# Mutating a minibinder against a dirigent protein

The target was a dirigent protein from Andropogoneae.

Target sequence: MAGKIEIFTVYQHDRLNETGYVVVTGDEGAPSSDTTRPFGSIYVFRDDLTLHNDSDSPVAGVMEGTSISDELRRAPQPAGGQDLVRHRGYRGSVSVLGGSHNTKPSVYPVVGGTGDFLYTEGYVRSSPVDSDRPRVIYKLEIHLYWPPYTKFAPFP

Starting binder: SDDDDDEYVRQIAENEARRIARETRRAVAEENGLDPDDINVVVTADIQKDPDGNRRTIDFDVKVTR

Co-folded model of the target and the binder:
Amino acid sequence: MAGKIEIFTVYQHDRLNETGYVVVTGDEGAPSSDTTRPFGSIYVFRDDLTLHNDSDSPVAGVMEGTSISDELRRAPQPAGGQDLVRHRGYRGSVSVLGGSHNTKPSVYPVVGGTGDFLYTEGYVRSSPVDSDRPRVIYKLEIHLYWPPYTKFAPFP
Amino acid sequence: SDDDDDEYVRQIAENEARRIARETRRAVAEENGLDPDDINVVVTADIQKDPDGNRRTIDFDVKVTR
């Protein structure tokens, strides 16, 4: 058995001061822009993940986490994030780490999983598909690889 | 477009199939003390698409012969 790749497409709905909040403002003297926050800013969020690019679409999961502005020339990098995917019988979470960009595509690694996603590897490709401040919708392509040995790992 | 997305997924499957073939040839040759050139590896990829289009699955099958 040579393993499996699954690619999930979901849409993350982020709205400043509704689904997420800046909890640390950062260095106000540092460079910033419309699409980036000052160095040291911390944003916390809990965004719905839907199956289609509209607000009436069925919810397939949630992405919860933090974004820390730790680079001066791009969007905040996630310190950690968690996707819960309940579509078609999956239960568990996928954890990611890395940067996202509010106006450009970005890729960040999957650093672990729980439940049905235990021992998966992969990456998320994030593309902003609607940037109508204070709302941003990201198309997420979640690429997961289950190596062959995952079927033999004991799990209570 | 759907055609562009299907080609994108096929390219992912093809790239991974080539990687699996290389790794399998190397591993089998090393474990058995064989010349890699004497080992045939065929990797096939079965691509499935959910009806709503939100999930693509690529299942790989590997056959090794000498």

All structures and outcomes here come from computed predictions of the interface, and no affinity was measured.

## Round 1: D50P and F60W

When D50P and F60W were introduced into the starting design, predicted binding declined sharply. Binder D50, in a loop, had formed a salt bridge with target R88, while F60, on the second strand, had rested against target I5. The mutant could not be placed reliably on the target. Proline removes the charge and restricts the backbone, and tryptophan needs more room, so either could have been responsible.

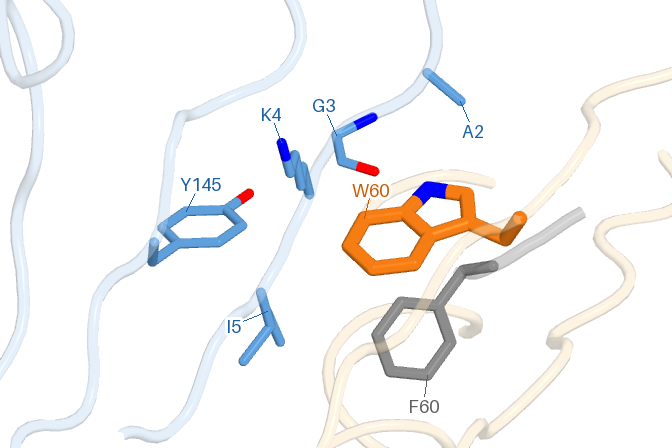
F60W beside target G3, K4 and I5, with the old side chain gray, the new one orange and target residues blue. In every panel, a dashed line is a polar contact in that particular model; the text follows the consensus of the predictions, so the two can differ.

## Round 2: D50N and D52L

Evaluated next, the D50N and D52L binder was predicted to bind about as strongly as the starting design, which was retained. Both loop aspartates lost their salt bridges to target R88, and L52 only grazed target L51. Binder N54 also lost hydrogen bonds to the backbone of target T9 and L51. New packing of binder Y8 on target E141 and binder F60 on target A2 may have compensated, but the salt bridges appeared dispensable here.

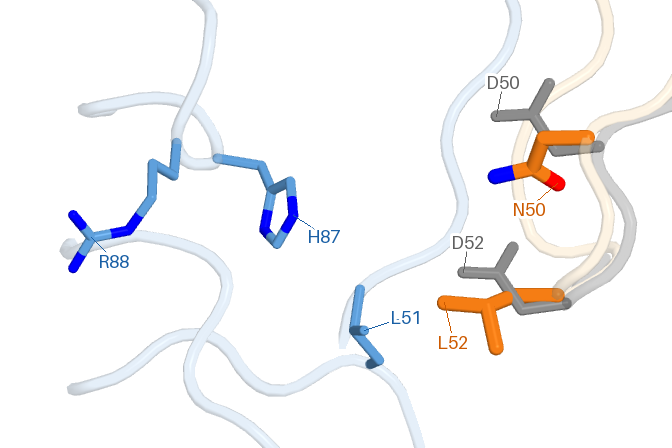
D50N and D52L near target L51, H87 and R88.

## Round 3: Y8R and R55K

As I read the prediction, Y8R with R55K made little difference to binding, and neither was kept. On the binder's helix, Y8 had hydrogen-bonded to target R125 and E141 and packed on H143. Arginine formed a salt bridge with E141 but put a positive charge beside R125, possibly an even trade. On the second strand, K55 preserved the arginine's packing on target F8 and hydrogen bond to Y90.

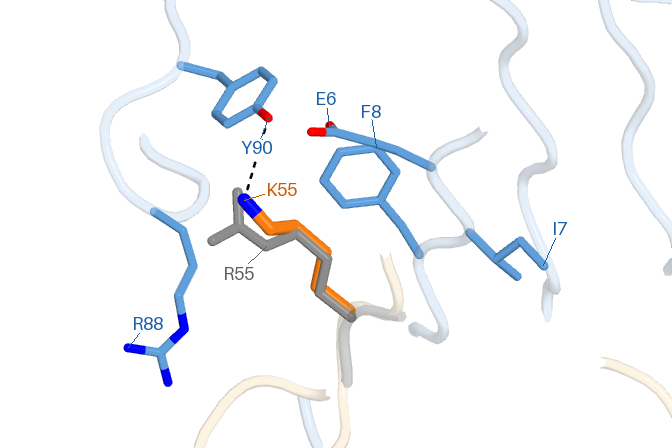
R55K with target E6, F8, R88 and Y90.

## Round 4: E16L and D50P

For the binder carrying E16L and D50P, predicted association was strongly disfavored relative to the starting design. Helix residue E16 had lain against target I5, a plausible neighbor for leucine, yet no dependable complex emerged. Both designs containing P50 had now behaved this way, whereas N50 was tolerated. That suggested a distorted loop more than a missing charge, although proline was never tested alone.

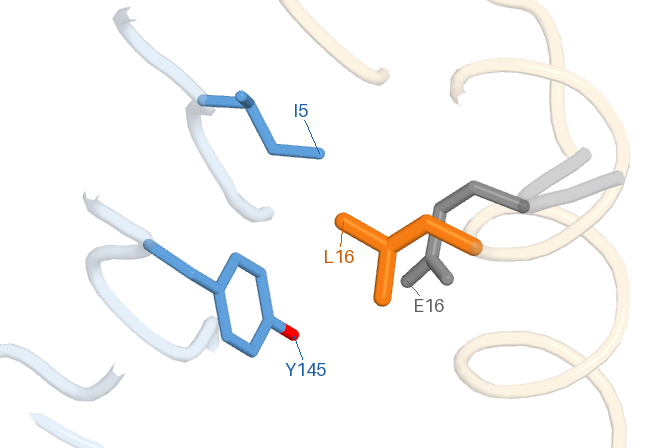
E16L beside target I5 and Y145.

## Round 5: I12Q and R55W

With I12Q and R55W introduced, predicted binding declined. Helix residue I12 had lightly touched target I7 and H143, while glutamine found no lasting partner. The binder adopted a different pose, with W55 against target P148, away from the arginine's partners F8 and Y90. Losing a polar anchor on the strand may have encouraged the shift.

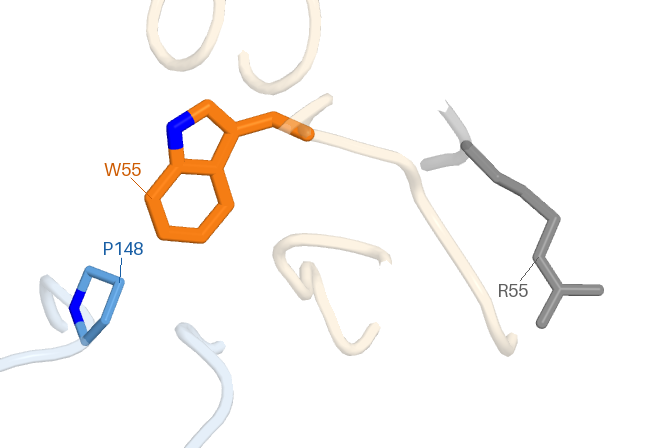
R55W near target P148, with the old binder superimposed on the new pose.

## Round 6: N54I and R55A

The N54I and R55A binder was predicted to bind more weakly than the starting design. Binder N54 had paired its backbone with target T9 and made further hydrogen bonds to the backbone of T9 and L51. Isoleucine kept only the packing on L51. Binder A55 touched target F8 and R88 but could not hydrogen-bond to Y90. Nonpolar side chains seemed a poor match for this junction of loop and strand.

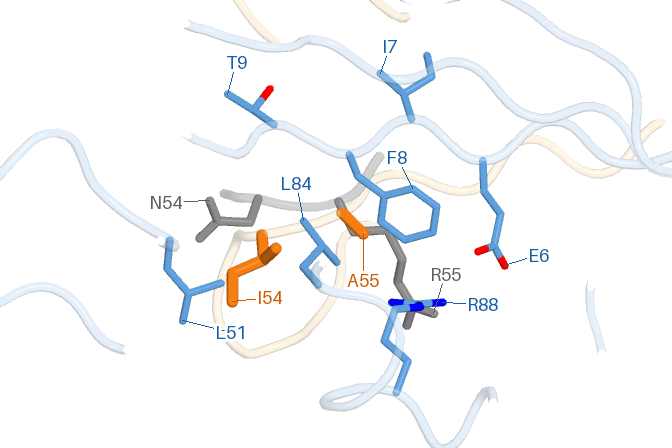
N54I and R55A among target F8, T9, L51 and R88.

## Round 7: D50E and N54G

I read D50E with N54G as a predicted loss for binding. Binder E50 maintained the salt bridge to target R88. G54 still paired with the backbone of target T9, but the asparagine's other hydrogen bonds and its packing on L51 disappeared. The missing side chain and glycine's flexibility were likelier causes than the longer acid, though the pair could not be separated.

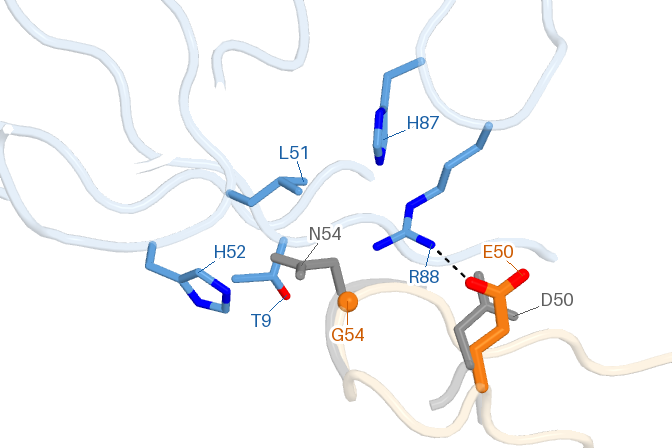
D50E and N54G near target T9, L51 and R88.

## Round 8: Y8F and D50S

For the binder with Y8F and D50S, modelled association was less favorable than for the starting design. Without the tyrosine hydroxyl, binder F8 lost the hydrogen bonds to target R125 and E141 and merely brushed E141. Binder S50 gave up the salt bridge to target R88. Since round 2 had tolerated losing that bridge, I suspected that the charged patch facing position 8 needed a polar partner.

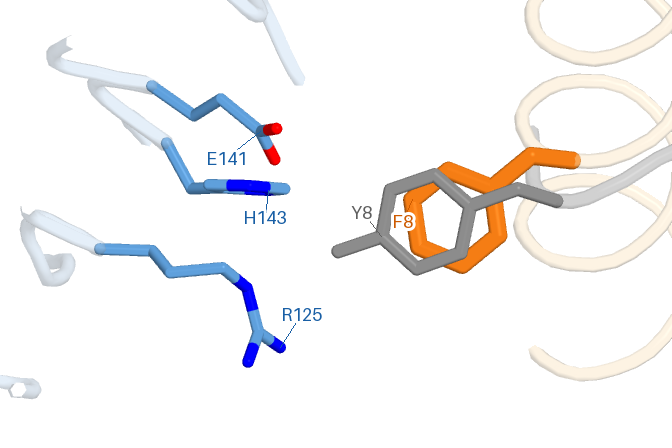
Y8F facing target R125, E141 and H143.

## Round 9: R55Q and F60W

When R55Q and F60W were introduced, predicted binding fell. The pose changed, and binder Q55 lay against target K4 and E6 in place of F8 and Y90. Binder W60 left target I5, paired its backbone with M1 and packed on M1, A2, G3, Y145 and P148. The binder's strand had apparently slid along the target's, and the tryptophan's extensive contacts did not make up for it.

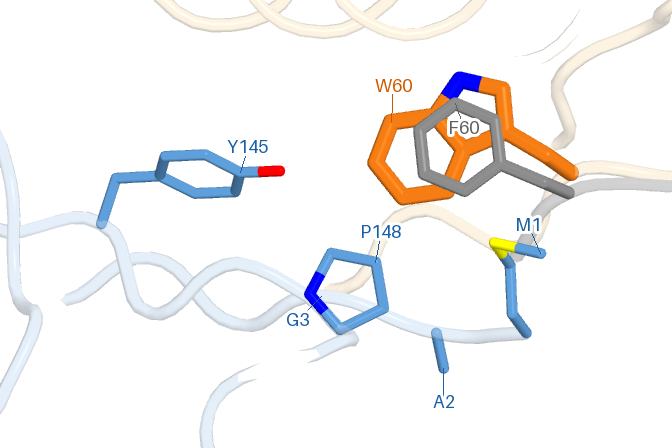
F60W near target M1, A2, G3, Y145 and P148, with the old binder superimposed on the new pose.

## Round 10: Y8R and E16K

On evaluation, the Y8R and E16K binder was predicted to bind more strongly than the starting design, and it became the best design so far. Binder R8 again formed a salt bridge with target E141 while sitting close to R125. K16 kept the contact with target I5 and reached Y145, whose aromatic ring suits a long, positively charged side chain. Binder V9 gained packing on target I7, although binder R55 and T57 lost some packing.

Y8R had given no gain alongside R55K, so either K16 helped here or K55 had masked a benefit.

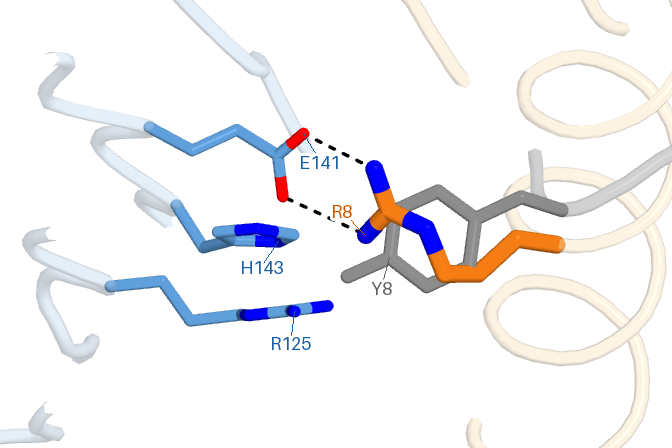
Y8R with target R125, E141 and H143.

## Round 11: R8F and V9D

To my eye, R8F with V9D was a predicted setback for binding against the best design so far. Binder F8 packed on target H143 and avoided repulsion from R125, but surrendered the salt bridge to E141. Next along the helix, D9 hardly reached target I7, where valine had packed. Both mutations plausibly mismatched their surroundings, with a nonpolar ring facing charges and a charge facing hydrocarbon.

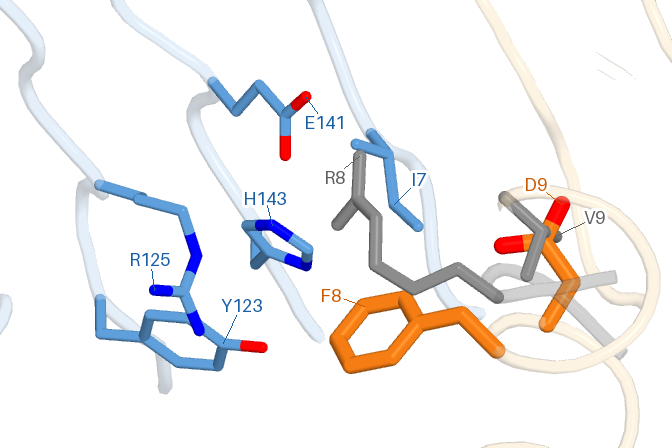
R8F and V9D near target I7, R125, E141 and H143.

## Round 12: D52A and F60V

For the binder carrying D52A and F60V, computed association was far less favorable than for the best design so far. Binder D52 had formed a salt bridge with target R88, while F60 had paired with the backbone of target A2 and G3 and covered I5. The mutant had no trustworthy placement. Because D52 had been replaceable in round 2, the smaller side chain at 60 was the stronger suspect.

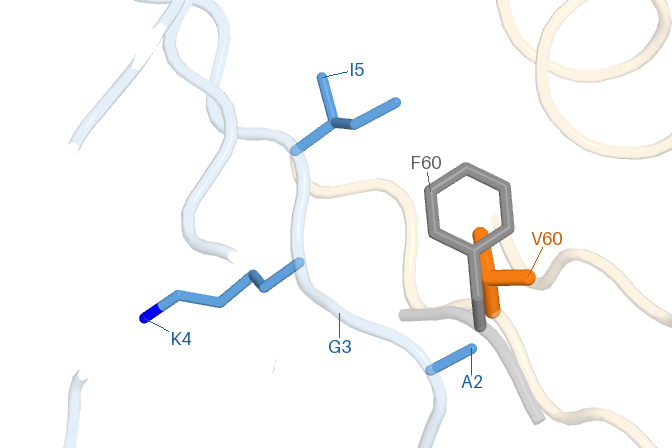
F60V alongside target A2, G3, K4 and I5.

## Round 13: R56V and I58L

Once R56V and I58L were introduced on the second strand, predicted binding declined. Both positions kept their backbone hydrogen bonds, to target I7 and I5 respectively, and L58 still packed on I5. Binder V9 lost its packing on target I7, while binder V62 gained packing and a backbone hydrogen bond with target M1. These contacts did not clearly explain the loss.

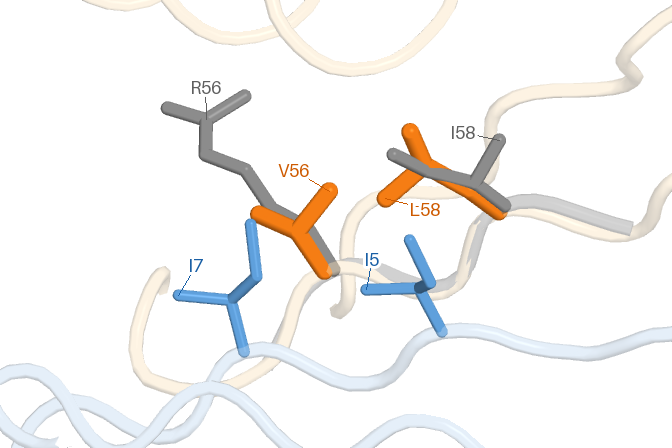
R56V and I58L opposite target I7 and I5.

## Round 14: V28A and V62I

The V28A and V62I binder was predicted to bind more strongly than the best design so far, and replaced it. Helix residue V28 had made no persistent contact, whereas alanine packed on target F152. Strand residue V62 had packed on target A2, and isoleucine reached M1 and P148 while pairing with the M1 backbone. Binder I20 also picked up contact with target Y145. Trimming one side chain and extending another may have improved the fit against this nonpolar surface.

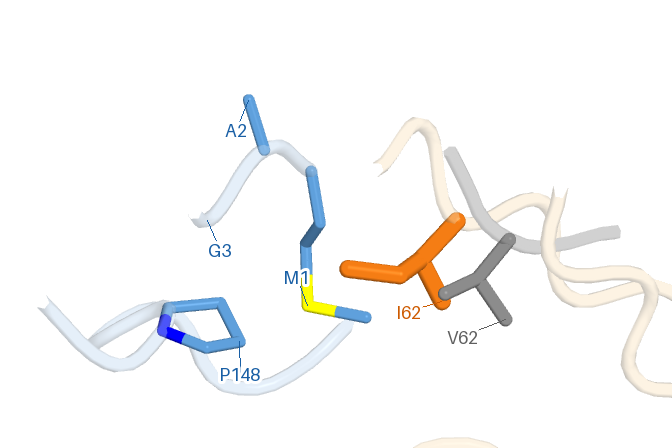
V62I with target M1, A2, G3 and P148.

## Round 15: R56Y and I58W

The way I see it, R56Y with I58W was a large predicted loss for binding. The backbone hydrogen bonds to target I7 and I5 survived, but binder W58 no longer packed on I5 as isoleucine had. Bulky rings may have fitted poorly along the paired strands. As in round 13, intact backbone pairing was not enough, and the two positions could not be judged separately.

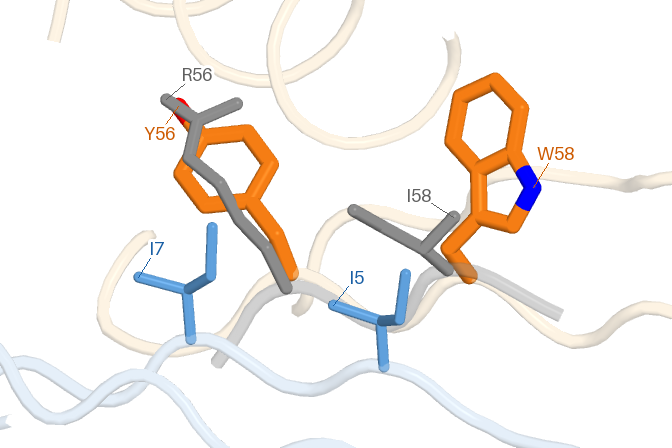
R56Y and I58W opposite target I7 and I5.

## Round 16: D5M and T65S

For the binder with D5M and T65S, predicted association was favored over the best design so far, and both mutations were carried forward. Helix residue D5 had sat near target E141, placing negative charges together. Methionine packed against that glutamate instead. On the strand, S65 only skimmed target F155, as threonine had. Relief of repulsion was the likeliest explanation, though D5M was not isolated.

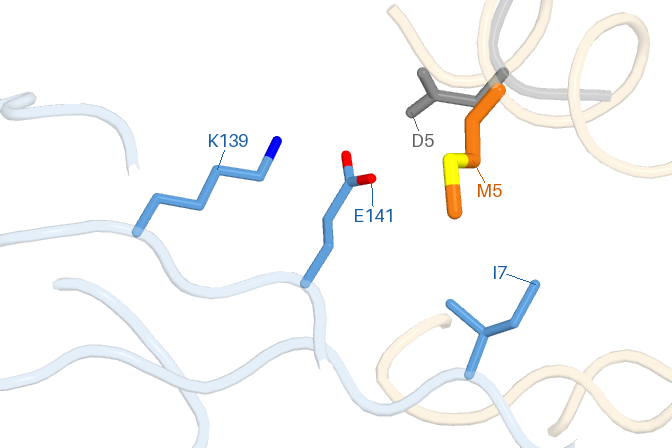
D5M near target I7, K139 and E141.

## Round 17: K16R and I20W

When K16R and I20W were introduced into the helix, predicted binding declined. R16 retained the lysine's contacts with target I5 and Y145. Binder I20 had been only lightly touching Y145, and tryptophan spread over target G3, W146, P147 and P148. However, binder A28 and N32 lost target F152, and binder L34 lost F155. The large ring may have gained local contacts at the expense of those farther along.

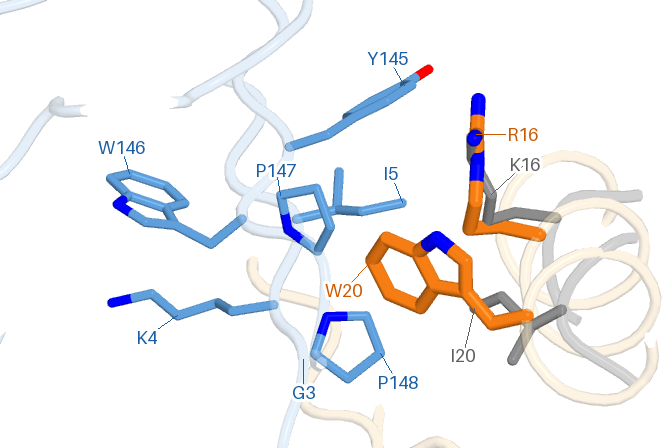
K16R and I20W near target I5, Y145, W146, P147 and P148.

## The resulting design

The best design overall came from round 16 and carried D5M, Y8R, E16K, V28A, V62I and T65S. Its interface was modelled with confidence, and its predicted binding was far better than that of the starting design.

Final binder: SDDDMDERVRQIAENKARRIARETRRAAAEENGLDPDDINVVVTADIQKDPDGNRRTIDFDIKVSR

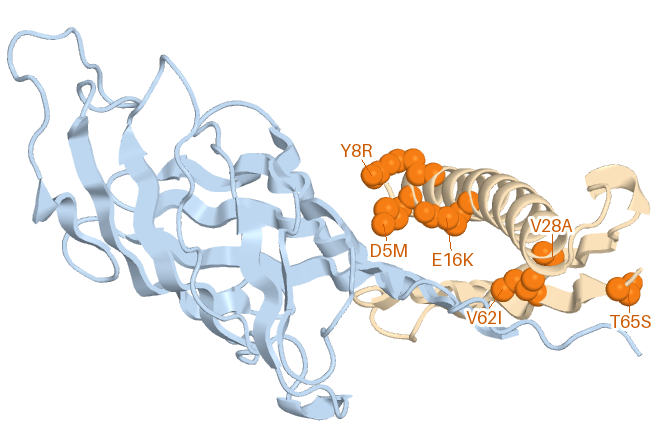
The final complex, with the target pale blue, the binder pale orange and the mutated side chains as orange spheres.

## What this target wants from a binder

The predictions favored a binder strand paired with the target's first strand, with binder N54, R56, I58, F60 and I62 meeting the backbone of target T9, I7, I5, G3 and M1. Binder I58 and F60 covered target I5, and N54 and a basic residue at 55 supplied polar anchors. Acidic residues at 50 and 52 complemented target R88 but appeared replaceable.

On the binder's helix, the predictions favored uncharged methionine at 5 and a polar partner, arginine in the final design, at 8, both facing target E141. Nonpolar V9 suited target I7, and the long K16 suited I5 and Y145. Binder A28, N32, L34, I39 and V64 offered packing for the target's aromatic F152 and F155.

Although every mutation was tested in a pair, the predictions argued against proline at binder position 50, phenylalanine at 8, an acid at 5 or 9, and uncharged replacements at 55. They also discouraged replacing N54, R56, I58 or F60. Every design with a new tryptophan was predicted to bind more weakly, even when the ring made extensive contacts.